# Nanobody swaps at the surface of ribonuclease VapC

The target is the bacterial ribonuclease VapC.

Target sequence: MIAEAFLDTNILLYACSAAPDDAEKKARATDLILTTRFALSSQVLQEFIANALRKPALGISESGIDATLELATHAPVKPVDLELIIRAVALRRRFQISHWDATIVAAAQALGCETLYSEDLSHGQDFEGLRVINPFL

Starting nanobody, numbered sequentially along the chain: EVQLVESGGGLVQPGGSLRLSCAASGGTFSILPMGWFRQAPGKEREFVAAILAGLGLYAYADSVKGRFTISADNSKNTAYLQMNSLKPEDTAVYYCAKNFPSRDPDWGQGTLVTVSS

Folding the sequences together gives this model.
Amino acid sequence: MIAEAFLDTNILLYACSAAPDDAEKKARATDLILTTRFALSSQVLQEFIANALRKPALGISESGIDATLELATHAPVKPVDLELIIRAVALRRRFQISHWDATIVAAAQALGCETLYSEDLSHGQDFEGLRVINPFL
Amino acid sequence: EVQLVESGGGLVQPGGSLRLSCAASGGTFSILPMGWFRQAPGKEREFVAAILAGLGLYAYADSVKGRFTISADNSKNTAYLQMNSLKPEDTAVYYCAKNFPSRDPDWGQGTLVTVSS
């Protein structure tokens, strides 16, 4: 299965959020999930779970976590292994981004994605054929 | 193999209402979205609405927002499309779909909705 786009963690968090302040971003993130052939990484899923547990204001229940993991079984999920970490270090040095952002970029590149949907990386930035889009602008 | 059975199509006057149902049977249960696409004569099949019931997510095409409502009954593996304030441009064959967008969809055979005075 070939994915069109890689989703960064905030896309999943906004889609699942019950917080009233997130309503507009929730609608946009939901459209992406329901209409895009997406991919994820193990890092994205770990960050999603950690934030869901740490931020009760988001209103993401244990059943919401379970449903998100079930959804992920139907998408490409890139594991973060040593090879990927080595790539992330090289990307960090080359593009002067955080290591965590570099690991997200590395995972998206490894899966052959053309688009990375991310709120935190710079809209329009190109990583060797992977283009960042902030869907909330 | 998943089988999708649509019902509820028919002829209705402008301003009227119809309710479509799509029951999924056979195969392995999947949390992937269920939804509706439609195809008018001479046009490409277009997205109408989708629901991912386990996460409470739903989306609509702009042309139907405020008029159509998608819902689901997880215990029956069934999606519903309530179509209100129908217009002649809503005339189409409506197809139920499952497992999109992450996989090639499973399609129903379609149900004709005709909105005509």

All structures here, and all verdicts on whether a swap helps, harms or preserves binding, are computed rather than measured.

## The three binding loops

Mutant 1 makes four swaps in the binder: I to L at position 31, L to F at 52, Y to L at 58 and R to E at 103. As far as predicted binding goes, the set is beneficial, and it becomes the baseline. L31 rests on target E70, which isoleucine only grazed. The broader F52 keeps target L71 and adds A67, while binder P33 also reaches L71. E103 trades target M1 for I2, and position 58 stays peripheral. Fuller helix coverage may explain the gain, though no swap is isolated.

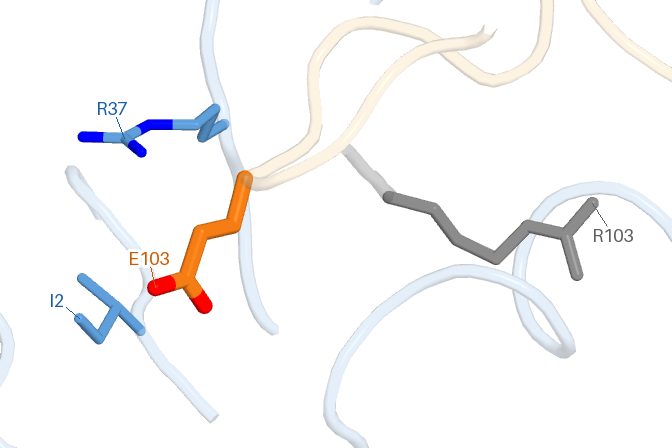
R to E at 103 near target I2 and R37, old binder laid onto the new pose, with the old side chain gray, the new orange and target residues blue. In every panel, a dashed line is a polar contact in that particular model; the description keeps to bonds found in a majority of the models.

Mutant 2 swaps P to A at position 33, which is predicted to make the binder bind worse. The proline ring in CDR1 lies against target L34 and L71, whereas alanine only brushes L34. The ring probably supplies both nonpolar contact and loop stiffness, and it stays.

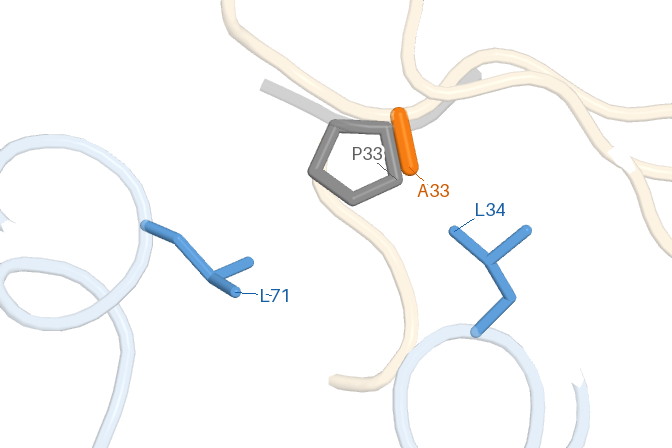
P to A at 33, with target L34 and L71.

Following L to T at position 58 and N to M at 99, mutant 3 shows improved binding in the model and becomes the baseline. Neither new side chain does more than skim target L34, so any benefit may be indirect. In CDR3, P101 leaves target L34, T35 and T36 for a backbone hydrogen bond with F38, and F100 meets target H74. Binder L57 also picks up target A15.

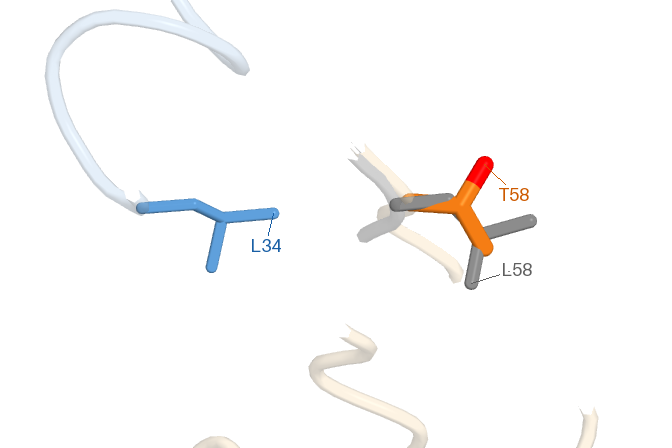
L to T at 58, with target L34.

Once L to R at position 32 and S to N at 102 are made, mutant 4 is expected to grip far more loosely than the baseline. L32 covers target L71 and H74, but the charged arginine finds no lasting partner. N102 still bonds to the target F38 backbone, yet loses serine's backbone pairing with I2, and binder P101 loses its own with F38. Either swap could be responsible, and neither is kept.

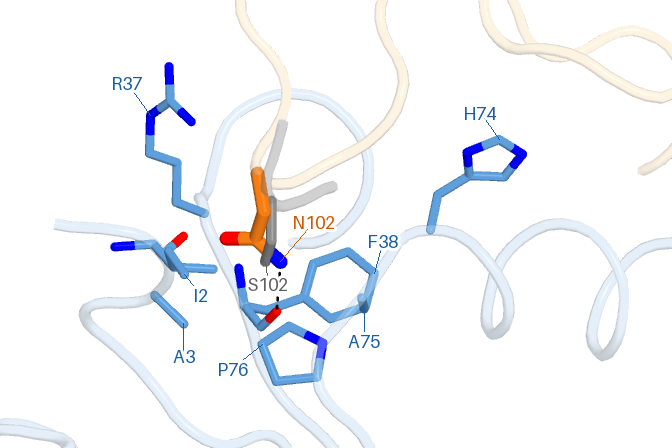
S to N at 102, with target residues including I2, R37, F38 and P76.

Mutant 5 combines L to F at position 32, P to E at 101 and D to Y at 104. For predicted binding this is beneficial, and all three are carried forward. The pose shifts: F32 lies on target H74, P33 joins it, and L31 gains a backbone hydrogen bond there. E101 gives up proline's contacts around target F38 for a backbone hydrogen bond to R37. Y104 loses aspartate's salt bridge to R37 and has no steady partner. The new seating on H74 seems to outweigh these losses.

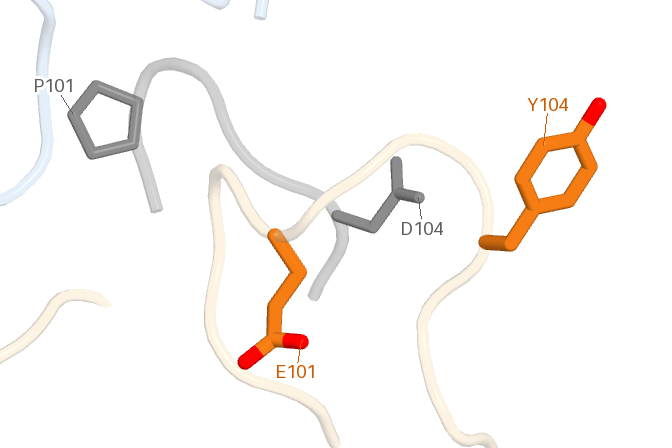
P to E at 101 and D to Y at 104, old binder laid onto the new pose.

## Around target L34 and H74

Mutant 6 carries A to N at position 59 and E to S at 103, which make the modelled binding far worse. N59 keeps alanine's contacts with target D31 and L34 and even adds a hydrogen bond to D31. S103 loses a faint contact with target R37. The contacts do not explain so large a drop, though burying an amide beside leucine may be costly. The baseline stands.

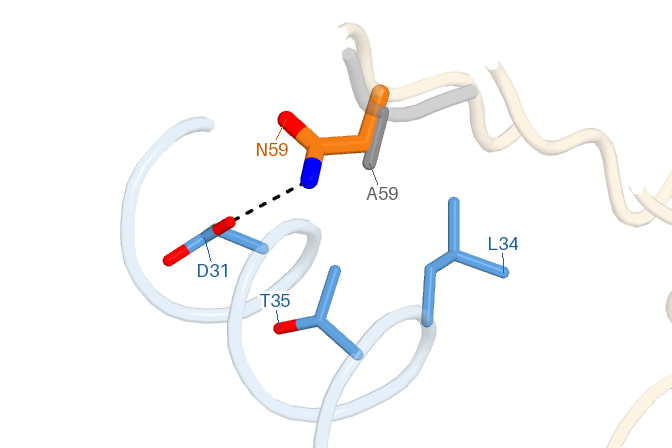
A to N at 59, with target D31, L34 and T35.

Following P to D at position 33, G to F at 54, F to W at 100 and E to D at 103, mutant 7 shows severely impaired binding in the prediction and is dropped. Each new residue gains something. D33 hydrogen-bonds to target H74, F54 covers A67 and E70, W100 moves from around R37 to a patch including I33 and F38, and D103 forms a salt bridge with R37. However, position 33 leaves target L71, and binder L31 and F32 both lose H74. The additions may come at the expense of CDR1's fit.

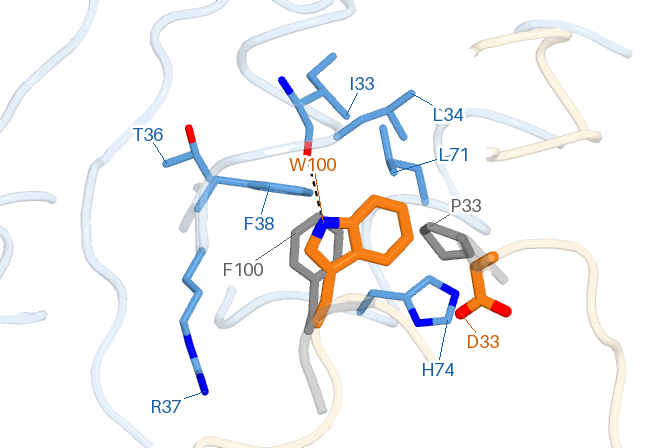
F to W at 100 and P to D at 33, with target residues including I33, L34, F38, L71 and H74.

With F to Q at position 32 and F to D at 100, mutant 8 is expected to hold the target more loosely, so the baseline stays. Q32 scarcely reaches target H74. D100 hydrogen-bonds to H74 but abandons L34, T36 and R37, and binder P33 and E101 lose target L71 and R37 respectively. One polar bond apparently cannot replace that much packing.

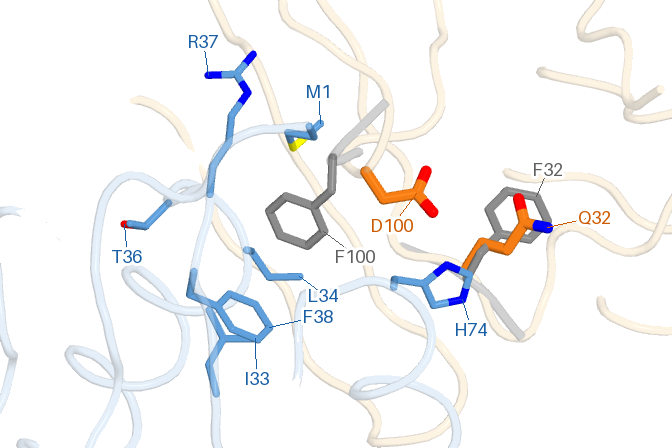
F to D at 100 and F to Q at 32, with target residues including L34, R37 and H74.

Mutant 9 swaps S to G at position 102. For computed binding it is beneficial, and it becomes the baseline. Serine leans on target M1, whereas G102 and its neighbor E101 both form backbone-to-backbone hydrogen bonds with target H74. Binder M99 settles on target F38 and H74, while L57 and F100 let go of L34. Having no side chain, glycine probably lets the loop turn and bring its backbone close.

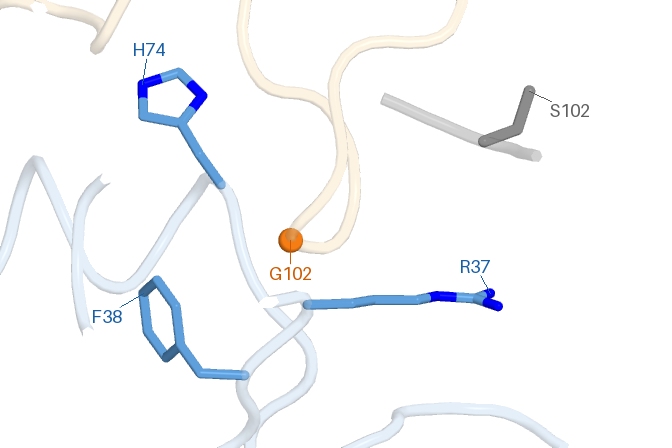
S to G at 102 near target R37, F38 and H74, old binder laid onto the new pose.

Mutant 10 has F to V at position 29 and F to K at 100, which are predicted to make it bind better. Both enter the baseline. Position 29 has no steady target contact before or after, and position 100 only grazes target H74 either way. The visible gain is a hydrogen bond from binder K98 to H74, suggesting an indirect adjustment of the loops.

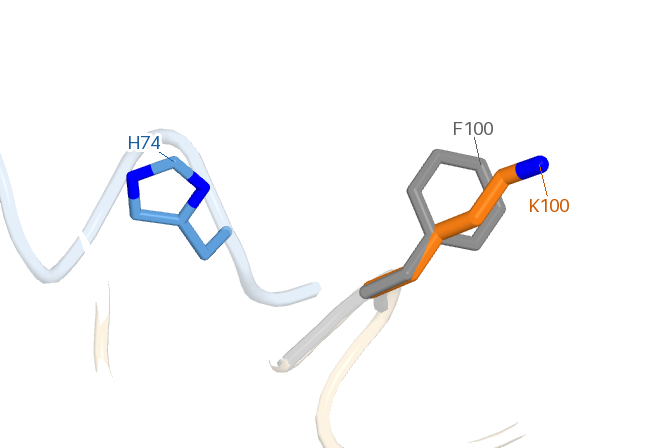
F to K at 100, with target H74.

Following F to Q at position 32, M to L at 99, E to S at 103 and Y to W at 104, mutant 11 shows greatly impaired binding in the model and is discarded. Q32 still touches target H74, but the branched L99 misses F38. Uncharged S103 cannot keep glutamate's salt bridge to target R37, and W104 loses tyrosine's hydrogen bond to the L34 backbone. Binder K98 also loses H74. The blame cannot be divided among the swaps.

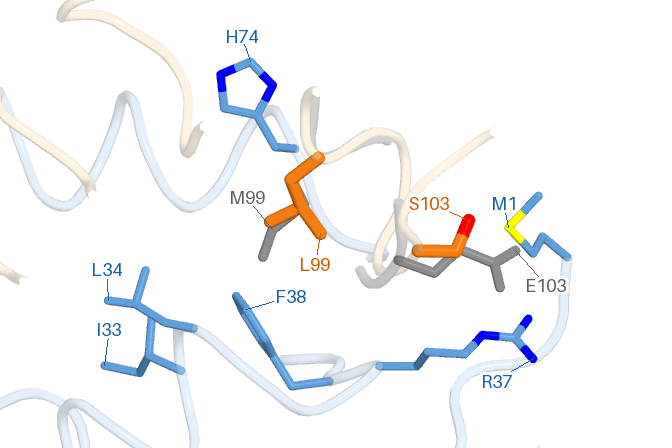
M to L at 99 and E to S at 103, with target residues including R37, F38 and H74.

Once F to N at position 32, A to N at 59 and Y to V at 104 are made, mutant 12 is expected to grip far more loosely, and none is kept. The model cannot place this binder reliably, so new contacts are unknown. The swaps remove a ring from target H74, put a polar group beside L34 and delete the hydroxyl available to L34's backbone.

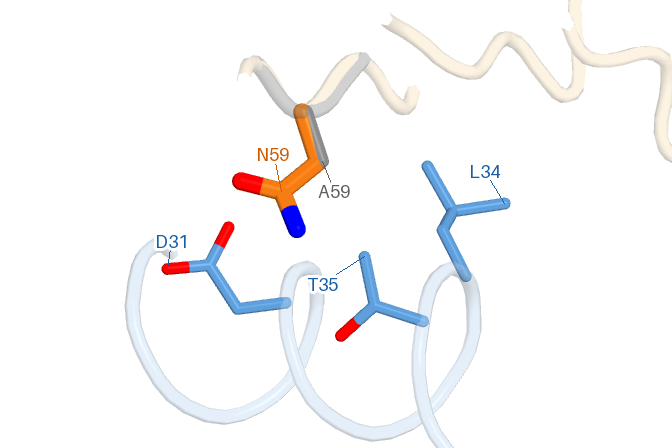
A to N at 59 near target D31, L34 and T35, mutant laid onto the earlier pose.

## CDR2 and CDR3 along the target helices

Mutant 13 pairs L to K at position 55 with A to R at 59. For predicted binding this is strongly detrimental, and the baseline stands. No trustworthy pose emerges. In the baseline, L55 nestles among target C16, G64 and A67, and A59 fits against D31 and L34. Long, charged side chains probably suit these close quarters poorly, even with an aspartate nearby.

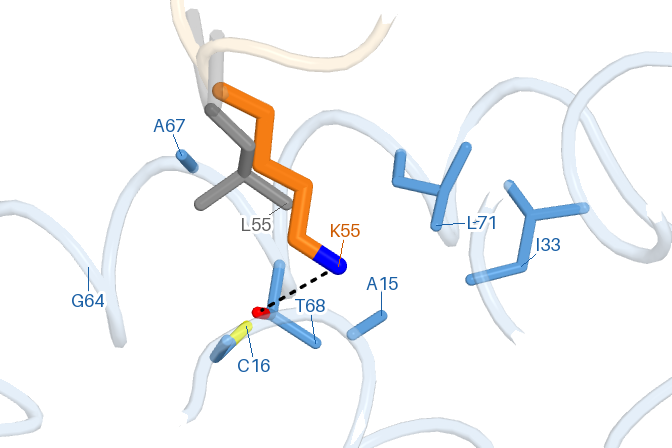
L to K at 55, with target residues including C16, G64 and A67.

Mutant 14 brings A to L at position 50 and K to Y at 98, which make predicted binding far worse. Both are dropped, and the pose is again uncertain. A50 already touches target L34, so leucine may crowd it, while tyrosine replaces the lysine that bonds to target H74.

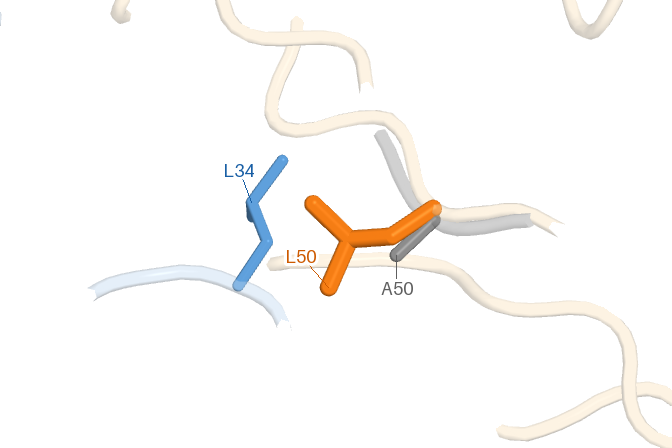
A to L at 50 near target L34, mutant laid onto the earlier pose.

Following A to W at position 50 and G to L at 102, mutant 15 shows sharply impaired computed binding, with no dependable pose, and is set aside. Both swaps add bulk where the baseline approaches closely, at target L34 and H74 respectively. Crowding at either site is a plausible cause.

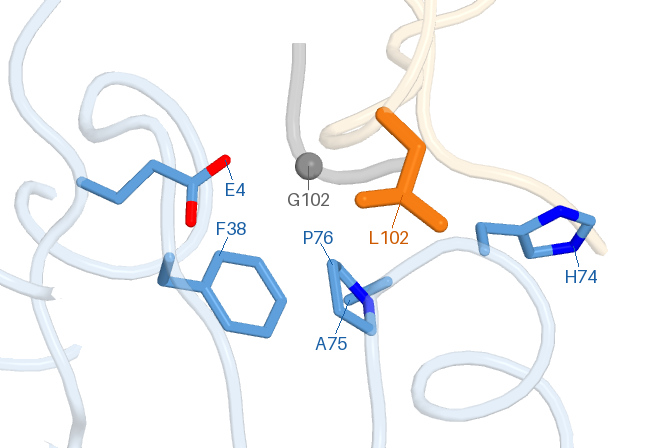
G to L at 102 near target residues including F38, H74 and P76, mutant laid onto the earlier pose.

With L to F at position 55, mutant 16 is expected to grip more loosely, so leucine stays. The ring keeps target C16 and A67 but trades G64 for T68 and L71. Binder P33 loses target L71, and F52 slides from A67 to E70. Although nonpolar, phenylalanine seems large enough to displace its neighbors.

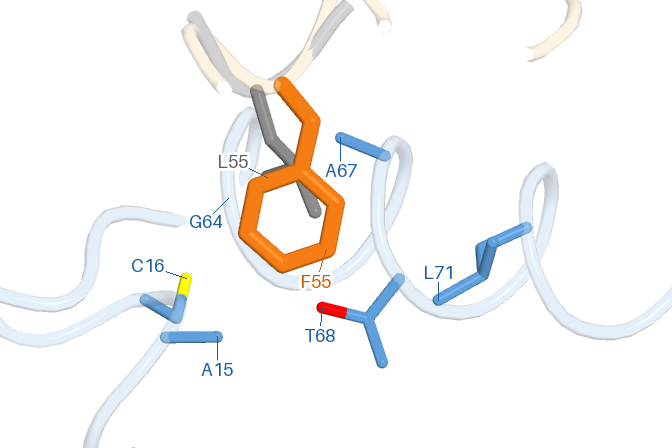
L to F at 55, with target residues including C16, G64, A67, T68 and L71.

Mutant 17 swaps E to P at position 101, restoring the starting residue. For predicted binding it is strongly detrimental, and it is not kept. Glutamate touches target P76 and pairs backbones with H74. Proline, which lacks a backbone NH, instead pairs with F38 and contacts F38, L71, H74 and A75. Binder L31 and F32 lose their hold on target H74, so proline's extra contacts appear to unseat CDR1.

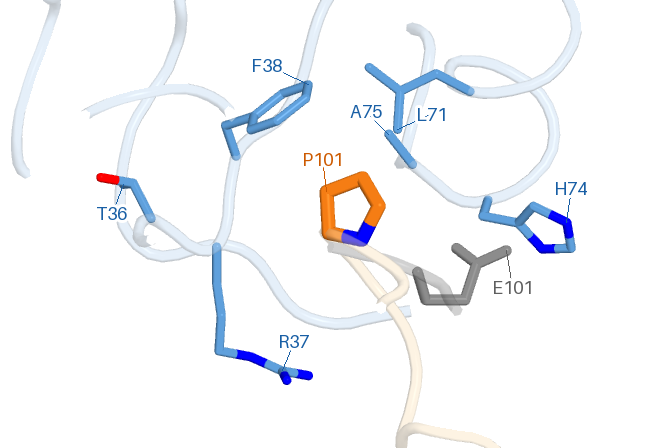
E to P at 101 near target residues including F38, L71, H74 and A75, old binder laid onto the new pose.

Mutant 18 has L to A at position 31 and G to Y at 102, which make the modelled binding far worse. The baseline stands. A31 retains leucine's contacts with target E70 and H74. Y102 turns to target M1 and I2, giving up glycine's backbone pairing with H74. Binder K98 and M99 also lose H74, although K100 gains bonds to the target I33 and T36 backbones. This points to the tyrosine rearranging CDR3, without clearing the other swap.

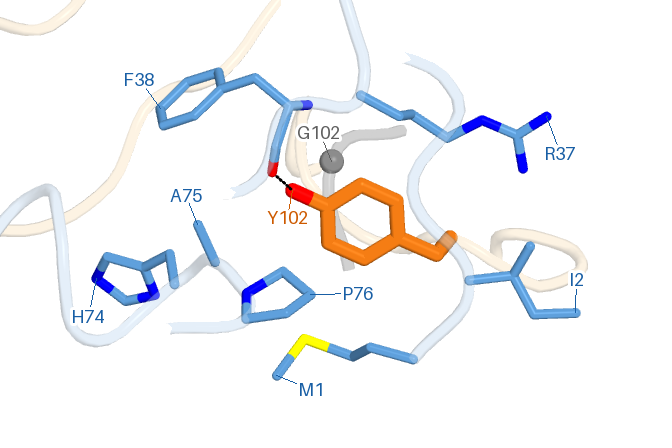
G to Y at 102 near target residues including M1, I2 and H74, old binder laid onto the new pose.

## The interface as a whole

Mutant 10 is the best design overall, with a confidently modelled interface and far better predicted binding than the start.

Final sequence: EVQLVESGGGLVQPGGSLRLSCAASGGTVSLFPMGWFRQAPGKEREFVAAIFAGLGLTAYADSVKGRFTISADNSKNTAYLQMNSLKPEDTAVYYCAKMKEGEYPDWGQGTLVTVSS

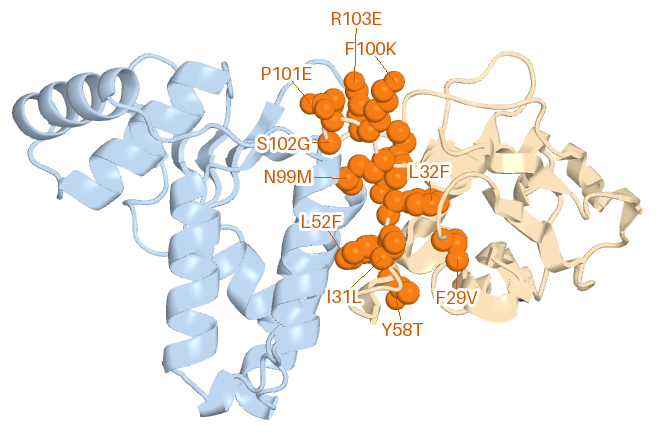
The final complex, with the target pale blue, the binder pale orange and side chains that differ from the start as orange spheres.

The predictions favor a binder that surrounds target H74. Binder F32, P33 and M99 supply nonpolar contact, K98 adds a hydrogen bond, and L31, E101 and G102 bond through their backbones. Single swaps support proline over alanine at 33, glutamate over proline at 101 and glycine over serine at 102.

Along the target helices, the predictions favor fitted hydrophobic side chains: binder F52 on A67 and L71, L55 among C16, G64 and A67, and small alanines at 50 and 59 against L34. Binder E103 offers a negative charge to target R37, and Y104 a hydrogen bond to the L34 backbone.

They disfavor phenylalanine at binder position 55 and, on evidence from combined swaps only, polar residues at 32, charge at 55, serine at 103 and added bulk at 50, 59 or 102. New contacts tend not to pay in these models when they pull CDR1 or CDR3 off target H74.